# An antibody Fv against the human Golgi-associated PDZ and coiled-coil motif-containing protein

This site mixes acidic, basic and nonpolar side chains across short strands and their flanking loops. A binder has to accommodate opposite charges lying close together and replace the hydrogen bonds that water makes with exposed backbone. All structures here are computed, and each statement about binding is a prediction drawn from their interfaces, with no measurement behind it.

Target: HHHHHHHHHHSSGHIEGRHMENLYFQGIRKVLLLKEDHEGLGISITGGKEHGVPILISEIHPGQPADRCGGLHVGDAILAVNGVNLRDTKHKEAVTILSQQRGEIEFEVVYV

Starting Fv: VH: EVQLVESGGGLIQPGGSLRLSCAASGLTLDKYILHWVRQAPGKGLEWVSVLYPNGNTNYADSVKGRFTISRNNSKNTLYLQMNSLRAEDTAIYYCARRAPGGLYSWGQGTLVTVSS VL: DIQMTQSPSSVSASVGDRVTITCRASQGIYNELAWYQQKPGKAPQLLIYAASKLQSGVPPRFSGSGSGTDFTLTITSLQPEDFASYYCQQLFSSYGYTFGGGTKVEIK

This is the structural model for those sequences.
């Protein structure tokens, strides 16, 4: 059970253990991204169900909607997008679902 | 500046149909995530439905198959088509716009009464 | 389907009192919980999102805490304008964004 108080943790093993864990939000975040129909999201993803890992943001492309929104980061796991659950989704399926989003897009993300 | 105004409520008999409207000003509805939430008189809030900009929808189990959320972009208006109405559908119906982690902009509501 | 059990259903308190309202989810929802205030005859207003983050313009006497299944809304010094009903809502499940049953706060 991780403590609710301060950045003190069980020994995490790396130089940034307690500080990194406290710097990275440990809960799920809802991030709104607004894109125009002529734009892509501005992210690259890795992972997926067939790889045994979550859908992970691997790149944030400069100047594009994901970068402009400011709330998405490389290493975030995308748990859902506009209410579509991505927790148990294969890579190609996730790419398709993400590419179909338009306008205001709510990402449910967690940094793992 | 942003305003959401519901209309179309009224008295209807069980089994009847009714279409609610939510007219928006100050924003272009087809770019935003939109919800319907209802509240029976003297009771709590109940989530009803969501419409996403790409056209995807979702519904509470209590209304699936009977209610349809939609929008008309040229009229900048959100709709809730309610079919096969039941007494338990009696409520004030609110439209609301999604914000991070919750429902931020709400209309004032429109009352639907289902009784004989 | 995630059920939200909110308690108490009502509370009577005096101005200046500390009021605590709880909400329990039927399964883990991490921090995906919002709190709303609704005054009589008005639409609800968002108070707290992500379990603990105050919405812009909300007085600092309101606070939220919890994660997983157990959540708390606290008003640290009740004011006359806080007479209202309060609702939690989970935003974890894409098939239901269910609300708690509500808590009516009455000023003595």
């Amino acid at each position: 059970h991780h403590h609710h108080h301060h950045h003190h943790h069980h020994s995490s093993g790396h130089i940034e253990g307690r500080h990194m864990e406290n710097l990275y939000f440990q809960g799920i975040r809802k991030v709104l991204l607004l894109k125009e129909d002529h734009e892509g999201l501005g992210i690259s993803i890795t992972g997926g169900k067939e790889h045994g890992v979550p859908i992970l943001i691997s790149e944030i492309h400069p100047g594009q909607p994901a970068d402009r929104c400011g709330g998405l980061h490389v290493g975030d796991a995308i748990l859902a997008v506009n209410g579509v659950n991505l927790r148990d989704t294969k890579h190609k399926e996730a790419v398709t679902i993400l590419s179909q989003q338009r306008g205001e897009i709510e990402f449910e993300v967690v940094y793992v | 500046e942003v305003q959401l105004v519901e209309s179309g409520g009224g008295l209807i008999q069980p089994g009847g149909s009714l279409r609610l409207s939510c007219a928006a000003s100050g924003l272009t509805l087809d770019k935003y995530i939109l919800h319907w939430v209802r509240q029976a008189p003297g009771k709590g809030l109940e989530w009803v439905s969501v419409l996403y900009p790409n056209g995807n929808t979702n519904y509470a189990d209590s209304v699936k198959g009977r209610f349809t959320i939609s929008r008309n972009n040229s009229k900048n208006t959100l709709y809730l088509q309610m079919n096969s109405l039941r007494a338990e559908d009696t409520a004030i119906y609110y439209c609301a716009r999604r914000a991070p982690g919750g429902l931020y902009s709400w209309g004032q509501g429109t009352l639907v009464t289902v009784s004989s | 389907d995630i059920q939200m059990t909110q308690s108490p259903s009502s509370v009577s308190a005096s101005v200046g009192d500390r009021v605590t309202i709880t909400c329990r989810a039927s399964q883990g929802i991490y921090n995906e919980l919002a709190w709303y205030q609704q005054k009589p005859g008005k639409a609800p207003q968002l108070l707290i999102y992500a379990a603990s983050k105050l919405q812009s313009g909300v007085p600092p006497r309101f606070s939220g805490s919890g994660s997983g299944t157990d959540f708390t809304l606290t008003i640290t010094s009740l004011q006359p304008e806080d007479f209202a009903s309060y609702y939690c809502q989970q935003l974890f499940s894409s098939y239901g964004y269910t609300f708690g049953g509500g808590t009516k706060v009455e000023i003595k």

Numbering is sequential along each chain. Each variant is compared with its parent, the best design up to that point.

## Heavy-chain loops at the acidic strand

The first variant has threonine in place of heavy-chain Arg98 and glutamate in place of heavy-chain Gly101. Predicted binding is weaker. In the parent, Arg98 forms a salt bridge with target Glu106 despite lying near target Lys30, while Gly101 makes no consistent contact. The variant cannot be placed reliably on the target. Losing the salt bridge is a plausible cause, though the added acid may contribute.

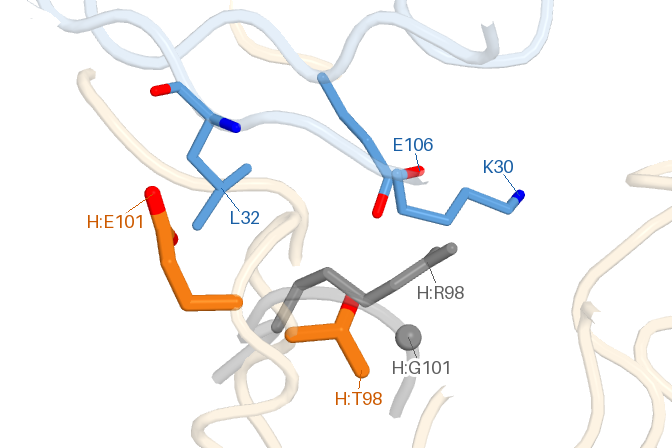
Heavy-chain Thr98 and Glu101 overlaid on the parent's pose near target Lys30, Leu32 and Glu106, with old side chains gray, new ones orange and target residues blue. In every panel, a dashed line is a polar contact in that particular model; a bond that most other predictions lack is treated as absent in the text.

With leucine in place of heavy-chain Tyr52 and asparagine in place of heavy-chain Arg97, predicted binding weakens. The tyrosine rests against target Asn82, and the arginine pairs with target Glu104. No dependable pose emerges without the ring and the charge, and their effects cannot be separated.

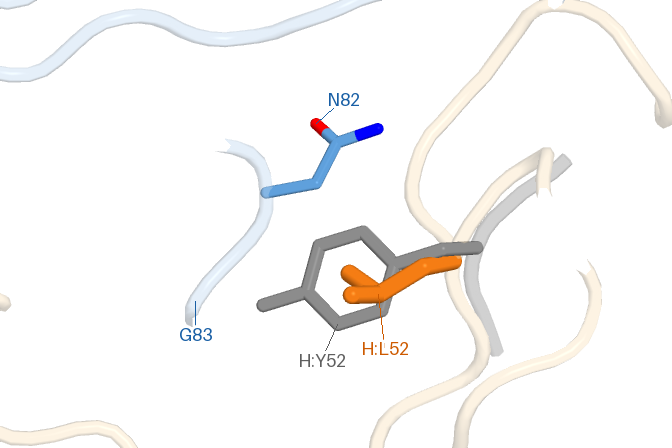
Leucine in place of heavy-chain Tyr52, overlaid on the parent's pose beside target Asn82 and Gly83.

Leucine in place of heavy-chain Ile33, on its own, gives weaker predicted binding. The isoleucine lies against target Glu104 and Glu106, and its backbone hydrogen-bonds to Glu104. Leucine is just as large and nonpolar, yet leaves the pose uncertain. Shape probably matters: isoleucine branches next to the backbone, which suits an extended conformation.

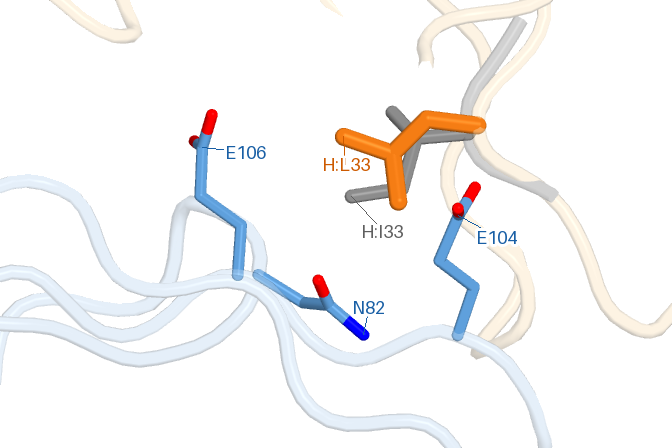
Leucine in place of heavy-chain Ile33, with target Asn82, Glu104 and Glu106.

Serine in place of heavy-chain Ile33 also weakens predicted binding. It offers the two target glutamates a hydroxyl but little surface to pack against, and again no convincing complex forms. The two results suggest that this position needs both the bulk and the shape of isoleucine.

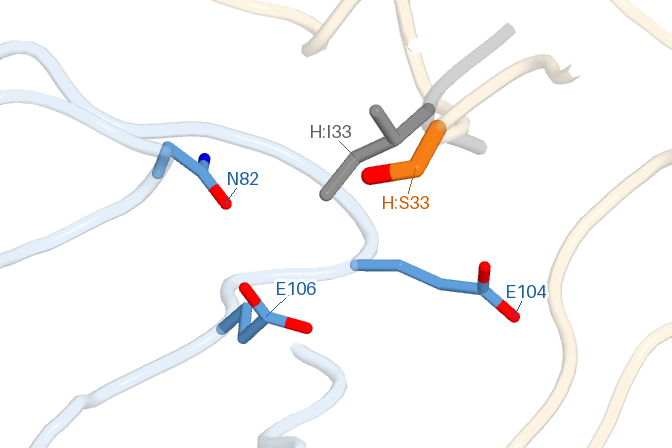
Serine in place of heavy-chain Ile33, near target Asn82, Glu104 and Glu106.

## CDR-H2 and its neighbors

Predicted binding is weaker with tryptophan in place of heavy-chain Pro53. The compact proline ring sits against target Arg102 and Glu104. The much larger indole may not fit there, although the variant's placement is too uncertain to show a specific clash.

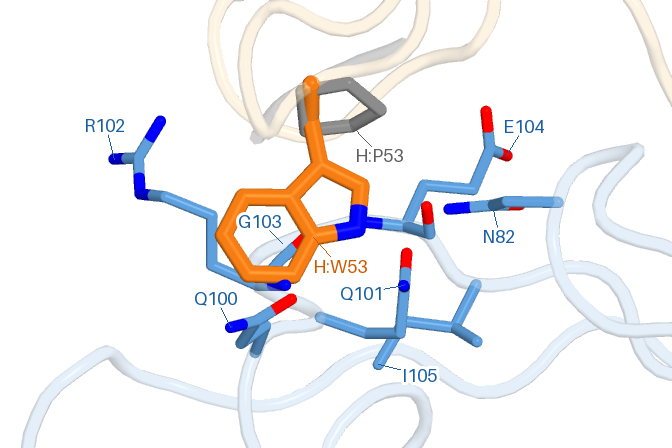
Tryptophan in place of heavy-chain Pro53, overlaid on the parent's pose near target Asn82, Arg102 and Glu104.

Glutamate in place of heavy-chain Tyr32, together with threonine in place of heavy-chain Ala99, makes predicted binding weaker. Tyr32 leans on target Glu104, whereas Ala99 only grazes target Leu32. The variant has no reliable pose. Repulsion between the new glutamate and Glu104 is a reasonable explanation, but the threonine is not tested separately.

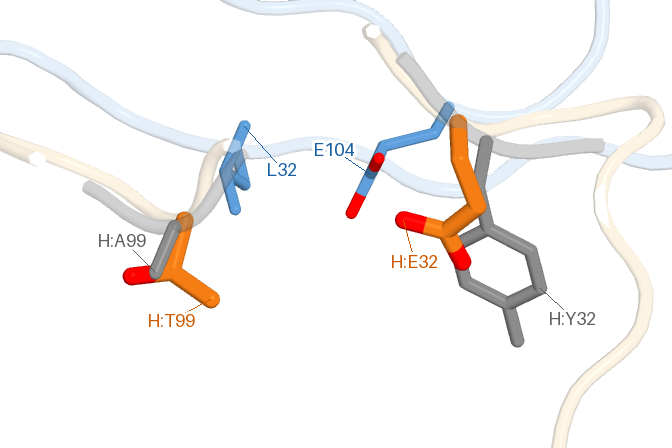
Heavy-chain Glu32 and Thr99 overlaid on the parent's pose, with target Leu32 and Glu104.

The next variant carries lysine in place of heavy-chain Tyr52 and glycine in place of heavy-chain Pro53, and its predicted binding is weaker. The substitutions remove the rings that contact target Asn82, Arg102 and Glu104, and the model finds no clear way to dock it. Lost packing and a more flexible loop could both be responsible.

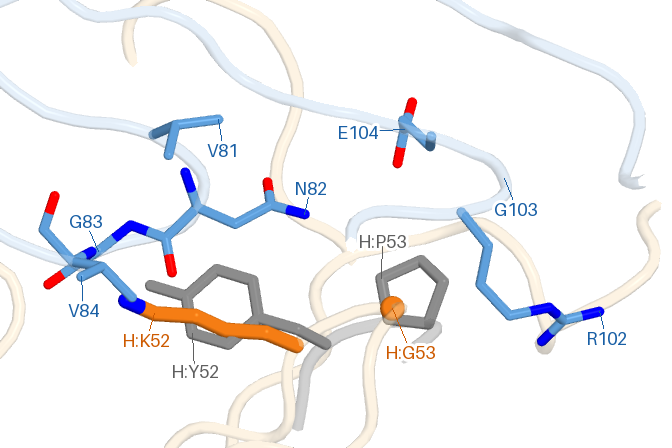
Heavy-chain Lys52 and Gly53 overlaid on the parent's pose, near target Asn82, Arg102 and Glu104.

Arginine in place of heavy-chain Pro53 yields weaker predicted binding. It could in principle pair with target Glu104, but it also brings a long, positive side chain toward target Arg102, and the pose becomes doubtful. As with tryptophan, limited room is a likely factor.

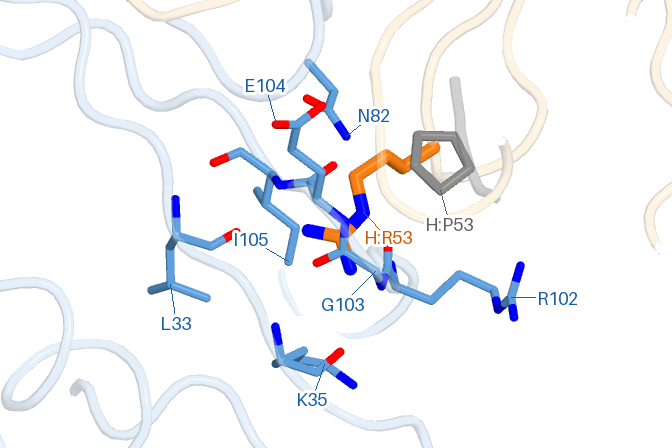
Arginine in place of heavy-chain Pro53, overlaid on the parent's pose around target Asn82, Arg102 and Glu104.

With valine in place of heavy-chain Pro53 and tryptophan in place of light-chain Leu91, predicted binding is stronger. Valine is close to proline in size and keeps the packing against target Arg102 and Glu104. Trp91 only brushes target Lys30, and the backbone hydrogen bond that Leu91 made to that residue now comes from light-chain Phe92. These small shifts do not reveal which substitution helps. Both are carried forward in the new parent.

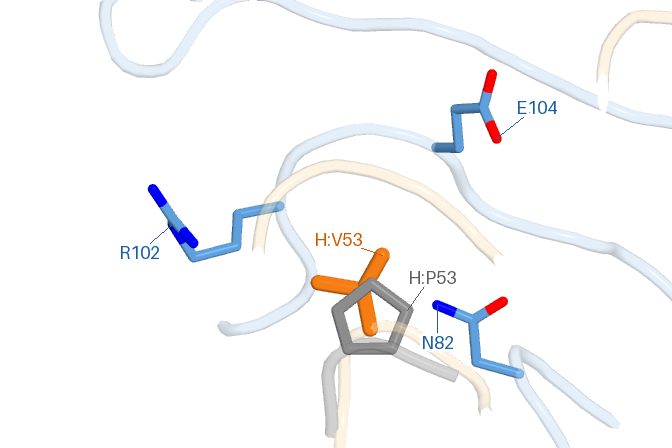
Valine in place of heavy-chain Pro53, with the parent overlaid on the variant's pose near target Asn82, Arg102 and Glu104.

## The light-chain edge and surrounding loops

Alanine in place of light-chain Tyr30, combined with serine in place of light-chain Phe92, makes predicted binding much stronger. In the parent, Tyr30 covers target Gly27 and Arg29, while Phe92 contacts target Phe25 and Ile28 and hydrogen-bonds through its backbone to Lys30. In the variant, Ala30 forms a backbone-to-backbone hydrogen bond with target Gln26, and Ser92 bonds to the backbone of Ile28.

The heavy chain gains contacts too: Ile33 and Arg98 pack against target Glu106, and Arg98 hydrogen-bonds to the backbone of target Lys30. Removing the rings may let the Fv settle closer to the target's main chain. The benefit belongs to the pair, and this variant becomes the parent.

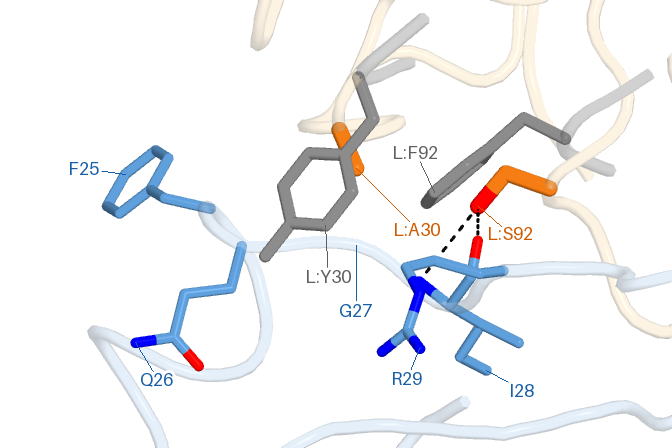
Alanine and serine in place of light-chain Tyr30 and Phe92, along target Phe25 to Arg29.

Phenylalanine in place of heavy-chain Tyr32 and arginine in place of heavy-chain Asn56 leave predicted binding about the same. Phenylalanine contacts target Glu104 as tyrosine does, suggesting that the hydroxyl is dispensable. Arg56 gives up the asparagine's hydrogen bond to the backbone of target Asn82, keeps contact with Gly83 and extends to Val84. That may be an even trade, and neither substitution is kept.

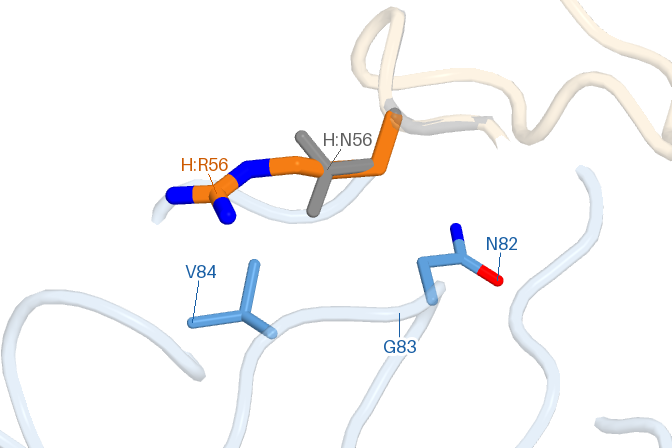
Arginine in place of heavy-chain Asn56, beside target Asn82, Gly83 and Val84.

## CDR-H3, CDR-L3 and the CDR1 loops

Predicted binding is much weaker with glutamate in place of heavy-chain Arg98 and tyrosine in place of light-chain Ser93. In this parent, Arg98 links two target strands, contacting Leu32 and the backbone of Lys30 while forming its salt bridge with Glu106. The backbone of Ser93 also bonds to Lys30. The variant has no trustworthy pose. An acid facing Glu106 is probably unfavorable, and the tyrosine may add crowding.

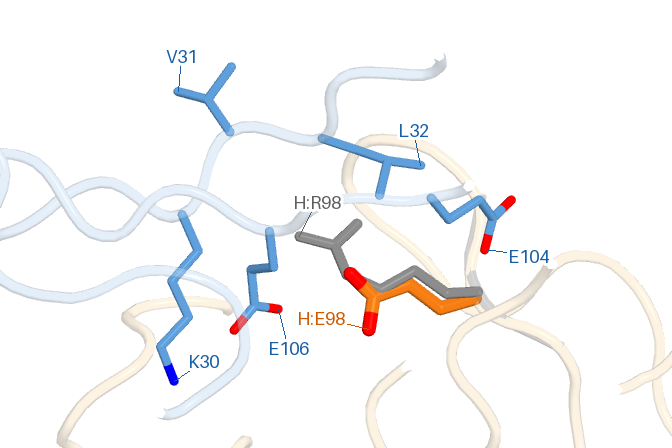
Glutamate in place of heavy-chain Arg98, overlaid on the parent's pose near target Lys30, Leu32 and Glu106.

Aspartate in place of light-chain Trp91, with phenylalanine in place of light-chain Ser92, greatly weakens predicted binding. Trp91 has only glancing contact with target Lys30 and Glu106, while Ser92 bonds to the backbone of target Ile28. Phenylalanine lacks the serine's hydroxyl, and aspartate brings negative charge near Glu106. Earlier parents dock with Phe92, so that ring alone may not explain why this variant's pose is unresolved.

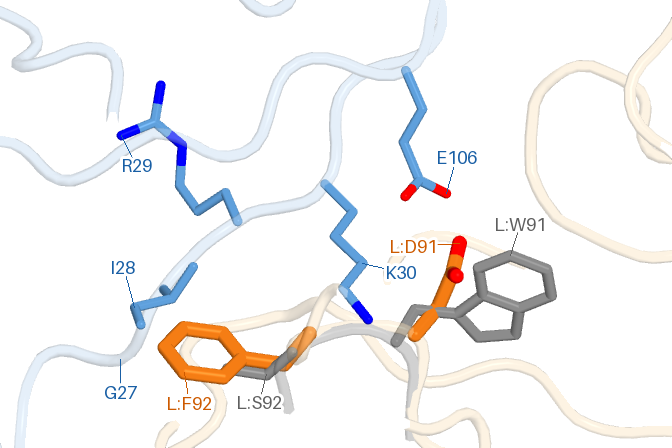
Light-chain Asp91 and Phe92 overlaid on the parent's pose, near target Ile28, Lys30 and Glu106.

Arginine in place of heavy-chain Tyr32 strengthens predicted binding. It packs against target Glu104 as the ring did, and neighboring heavy-chain Lys31 gains contact with target Gly103. No new salt bridge appears, but a general attraction to Glu104 would fit the series: the variant with glutamate here is predicted weaker, the one with phenylalanine similar, and this one stronger. Only arginine is tested alone, and it joins the parent.

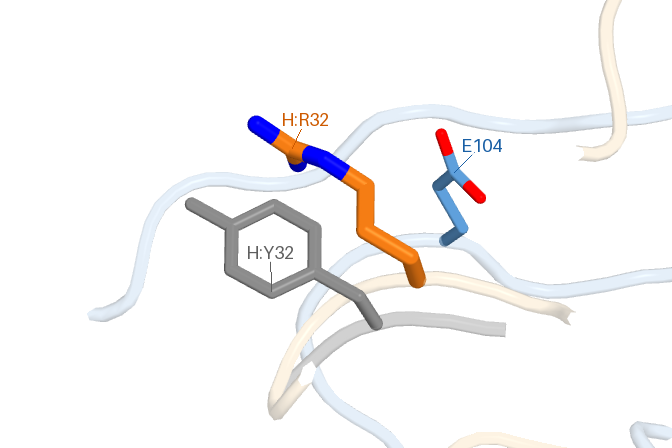
Arginine in place of heavy-chain Tyr32, next to target Glu104.

A variant with alanine in place of heavy-chain Arg98 and glutamate in place of light-chain Gly28 has much weaker predicted binding. Alanine loses the arginine's contacts with target Lys30, Leu32 and Glu106, and makes only marginal contact with Glu104. Glu28 rests on target Gln26, which glycine scarcely reaches. Every variant lacking Arg98 is predicted to bind more weakly, which points to that side chain, although each also carries another substitution.

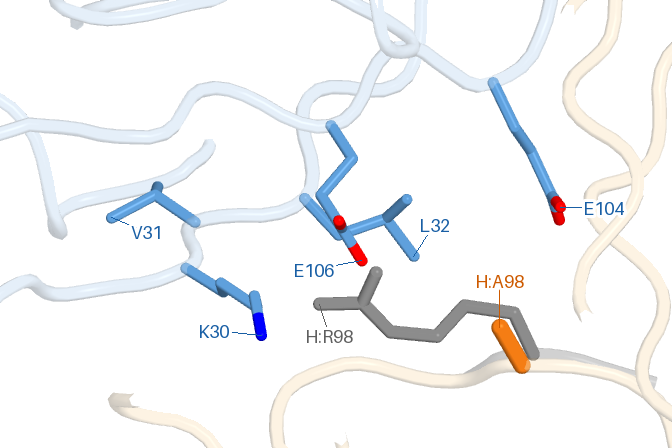
Alanine in place of heavy-chain Arg98, with target Lys30, Leu32, Glu104 and Glu106.

## Around Arg102 and the rim of the site

Predicted binding is essentially unchanged with glutamate in place of heavy-chain Asp30 and isoleucine in place of light-chain Ala30. The longer acid preserves the salt bridge to target Arg102. Isoleucine packs against target Gln26, Gly27 and Arg29, where alanine now makes only faint contact. The extra packing brings no net gain in this pairing, so the parent stays.

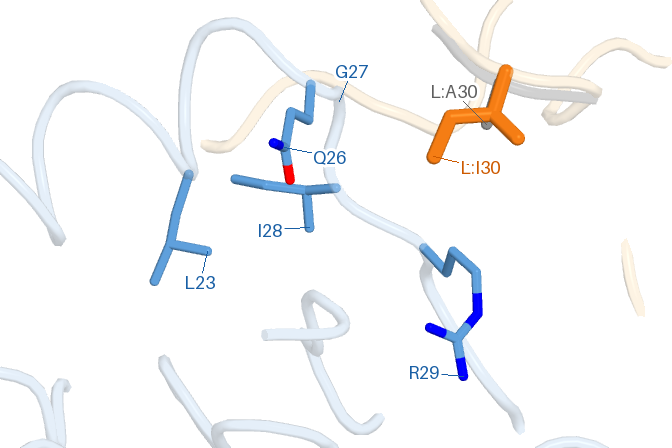
Isoleucine in place of light-chain Ala30, near target Gln26, Gly27 and Arg29.

Arginine in place of heavy-chain Lys31 and leucine in place of heavy-chain Pro100 give weaker predicted binding. Like the lysine, Arg31 pairs with target Asp37, bonds backbone to backbone with Glu104 and lies near the like-charged Arg102. It adds a salt bridge to target Glu36 and a hydrogen bond to the backbone of Lys35, but stops packing against Arg102. Leu100 largely loses the proline's contact with target Leu32. Lost packing, or a looser CDR-H3, may outweigh the added polar contacts.

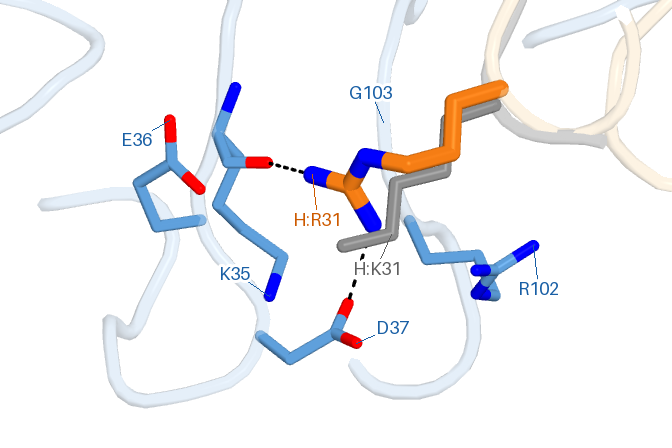
Arginine in place of heavy-chain Lys31, among target Lys35, Glu36, Asp37 and Arg102.

Serine in place of heavy-chain Val53 makes little difference to predicted binding. Valine's packing gives way to hydrogen bonds with target Asn82 and the backbone of Arg102 and Glu104, while heavy-chain Tyr52 loses its hydrogen bond to target Glu106. Gains and losses seem to balance, suggesting that a small side chain here can be polar or nonpolar. Valine is retained.

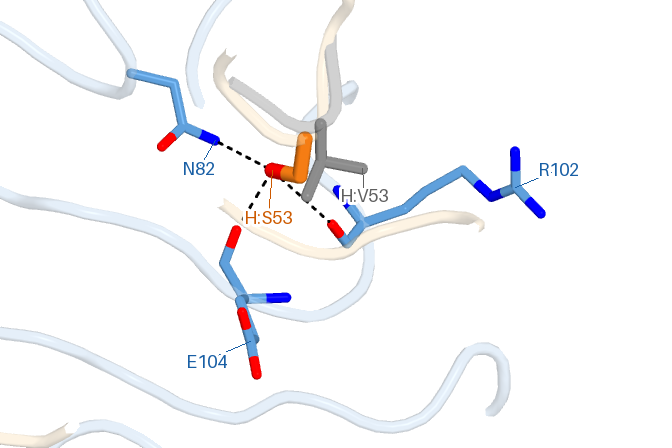
Serine in place of heavy-chain Val53, with target Asn82, Arg102 and Glu104.

## The whole interface

The best design carries heavy-chain Arg32 and Val53 with light-chain Ala30, Trp91 and Ser92. Its pose is modelled with confidence, and its predicted binding is much stronger than that of the starting Fv.

Final Fv: VH: EVQLVESGGGLIQPGGSLRLSCAASGLTLDKRILHWVRQAPGKGLEWVSVLYVNGNTNYADSVKGRFTISRNNSKNTLYLQMNSLRAEDTAIYYCARRAPGGLYSWGQGTLVTVSS VL: DIQMTQSPSSVSASVGDRVTITCRASQGIANELAWYQQKPGKAPQLLIYAASKLQSGVPPRFSGSGSGTDFTLTITSLQPEDFASYYCQQWSSSYGYTFGGGTKVEIK

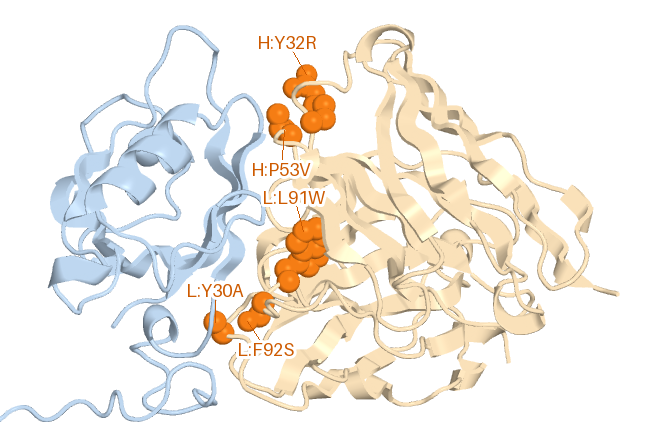
The final complex, with the target pale blue, the Fv pale orange and side chains that differ from the start as orange spheres.

The predictions favor positive charge facing target Glu104 and Glu106, with heavy-chain Arg97 and Arg98 forming salt bridges and Arg32 packing alongside. Heavy-chain Ile33 supplies a close fit to the same strand. Around this core, they favor an acid at heavy-chain position 30 for target Arg102, a small side chain at heavy-chain position 53, and keeping heavy-chain Tyr52 against target Asn82 and Pro100 against target Leu32.

On the light chain, the preference is for hydrogen bonds to the target's backbone at Ile28 and Lys30, with serine at position 92 and alanine or isoleucine at position 30. The predictions argue against acids facing the target's glutamates, leucine or serine at heavy-chain position 33, bulky residues at heavy-chain position 53, and aromatic rings occupying both light-chain positions 30 and 92.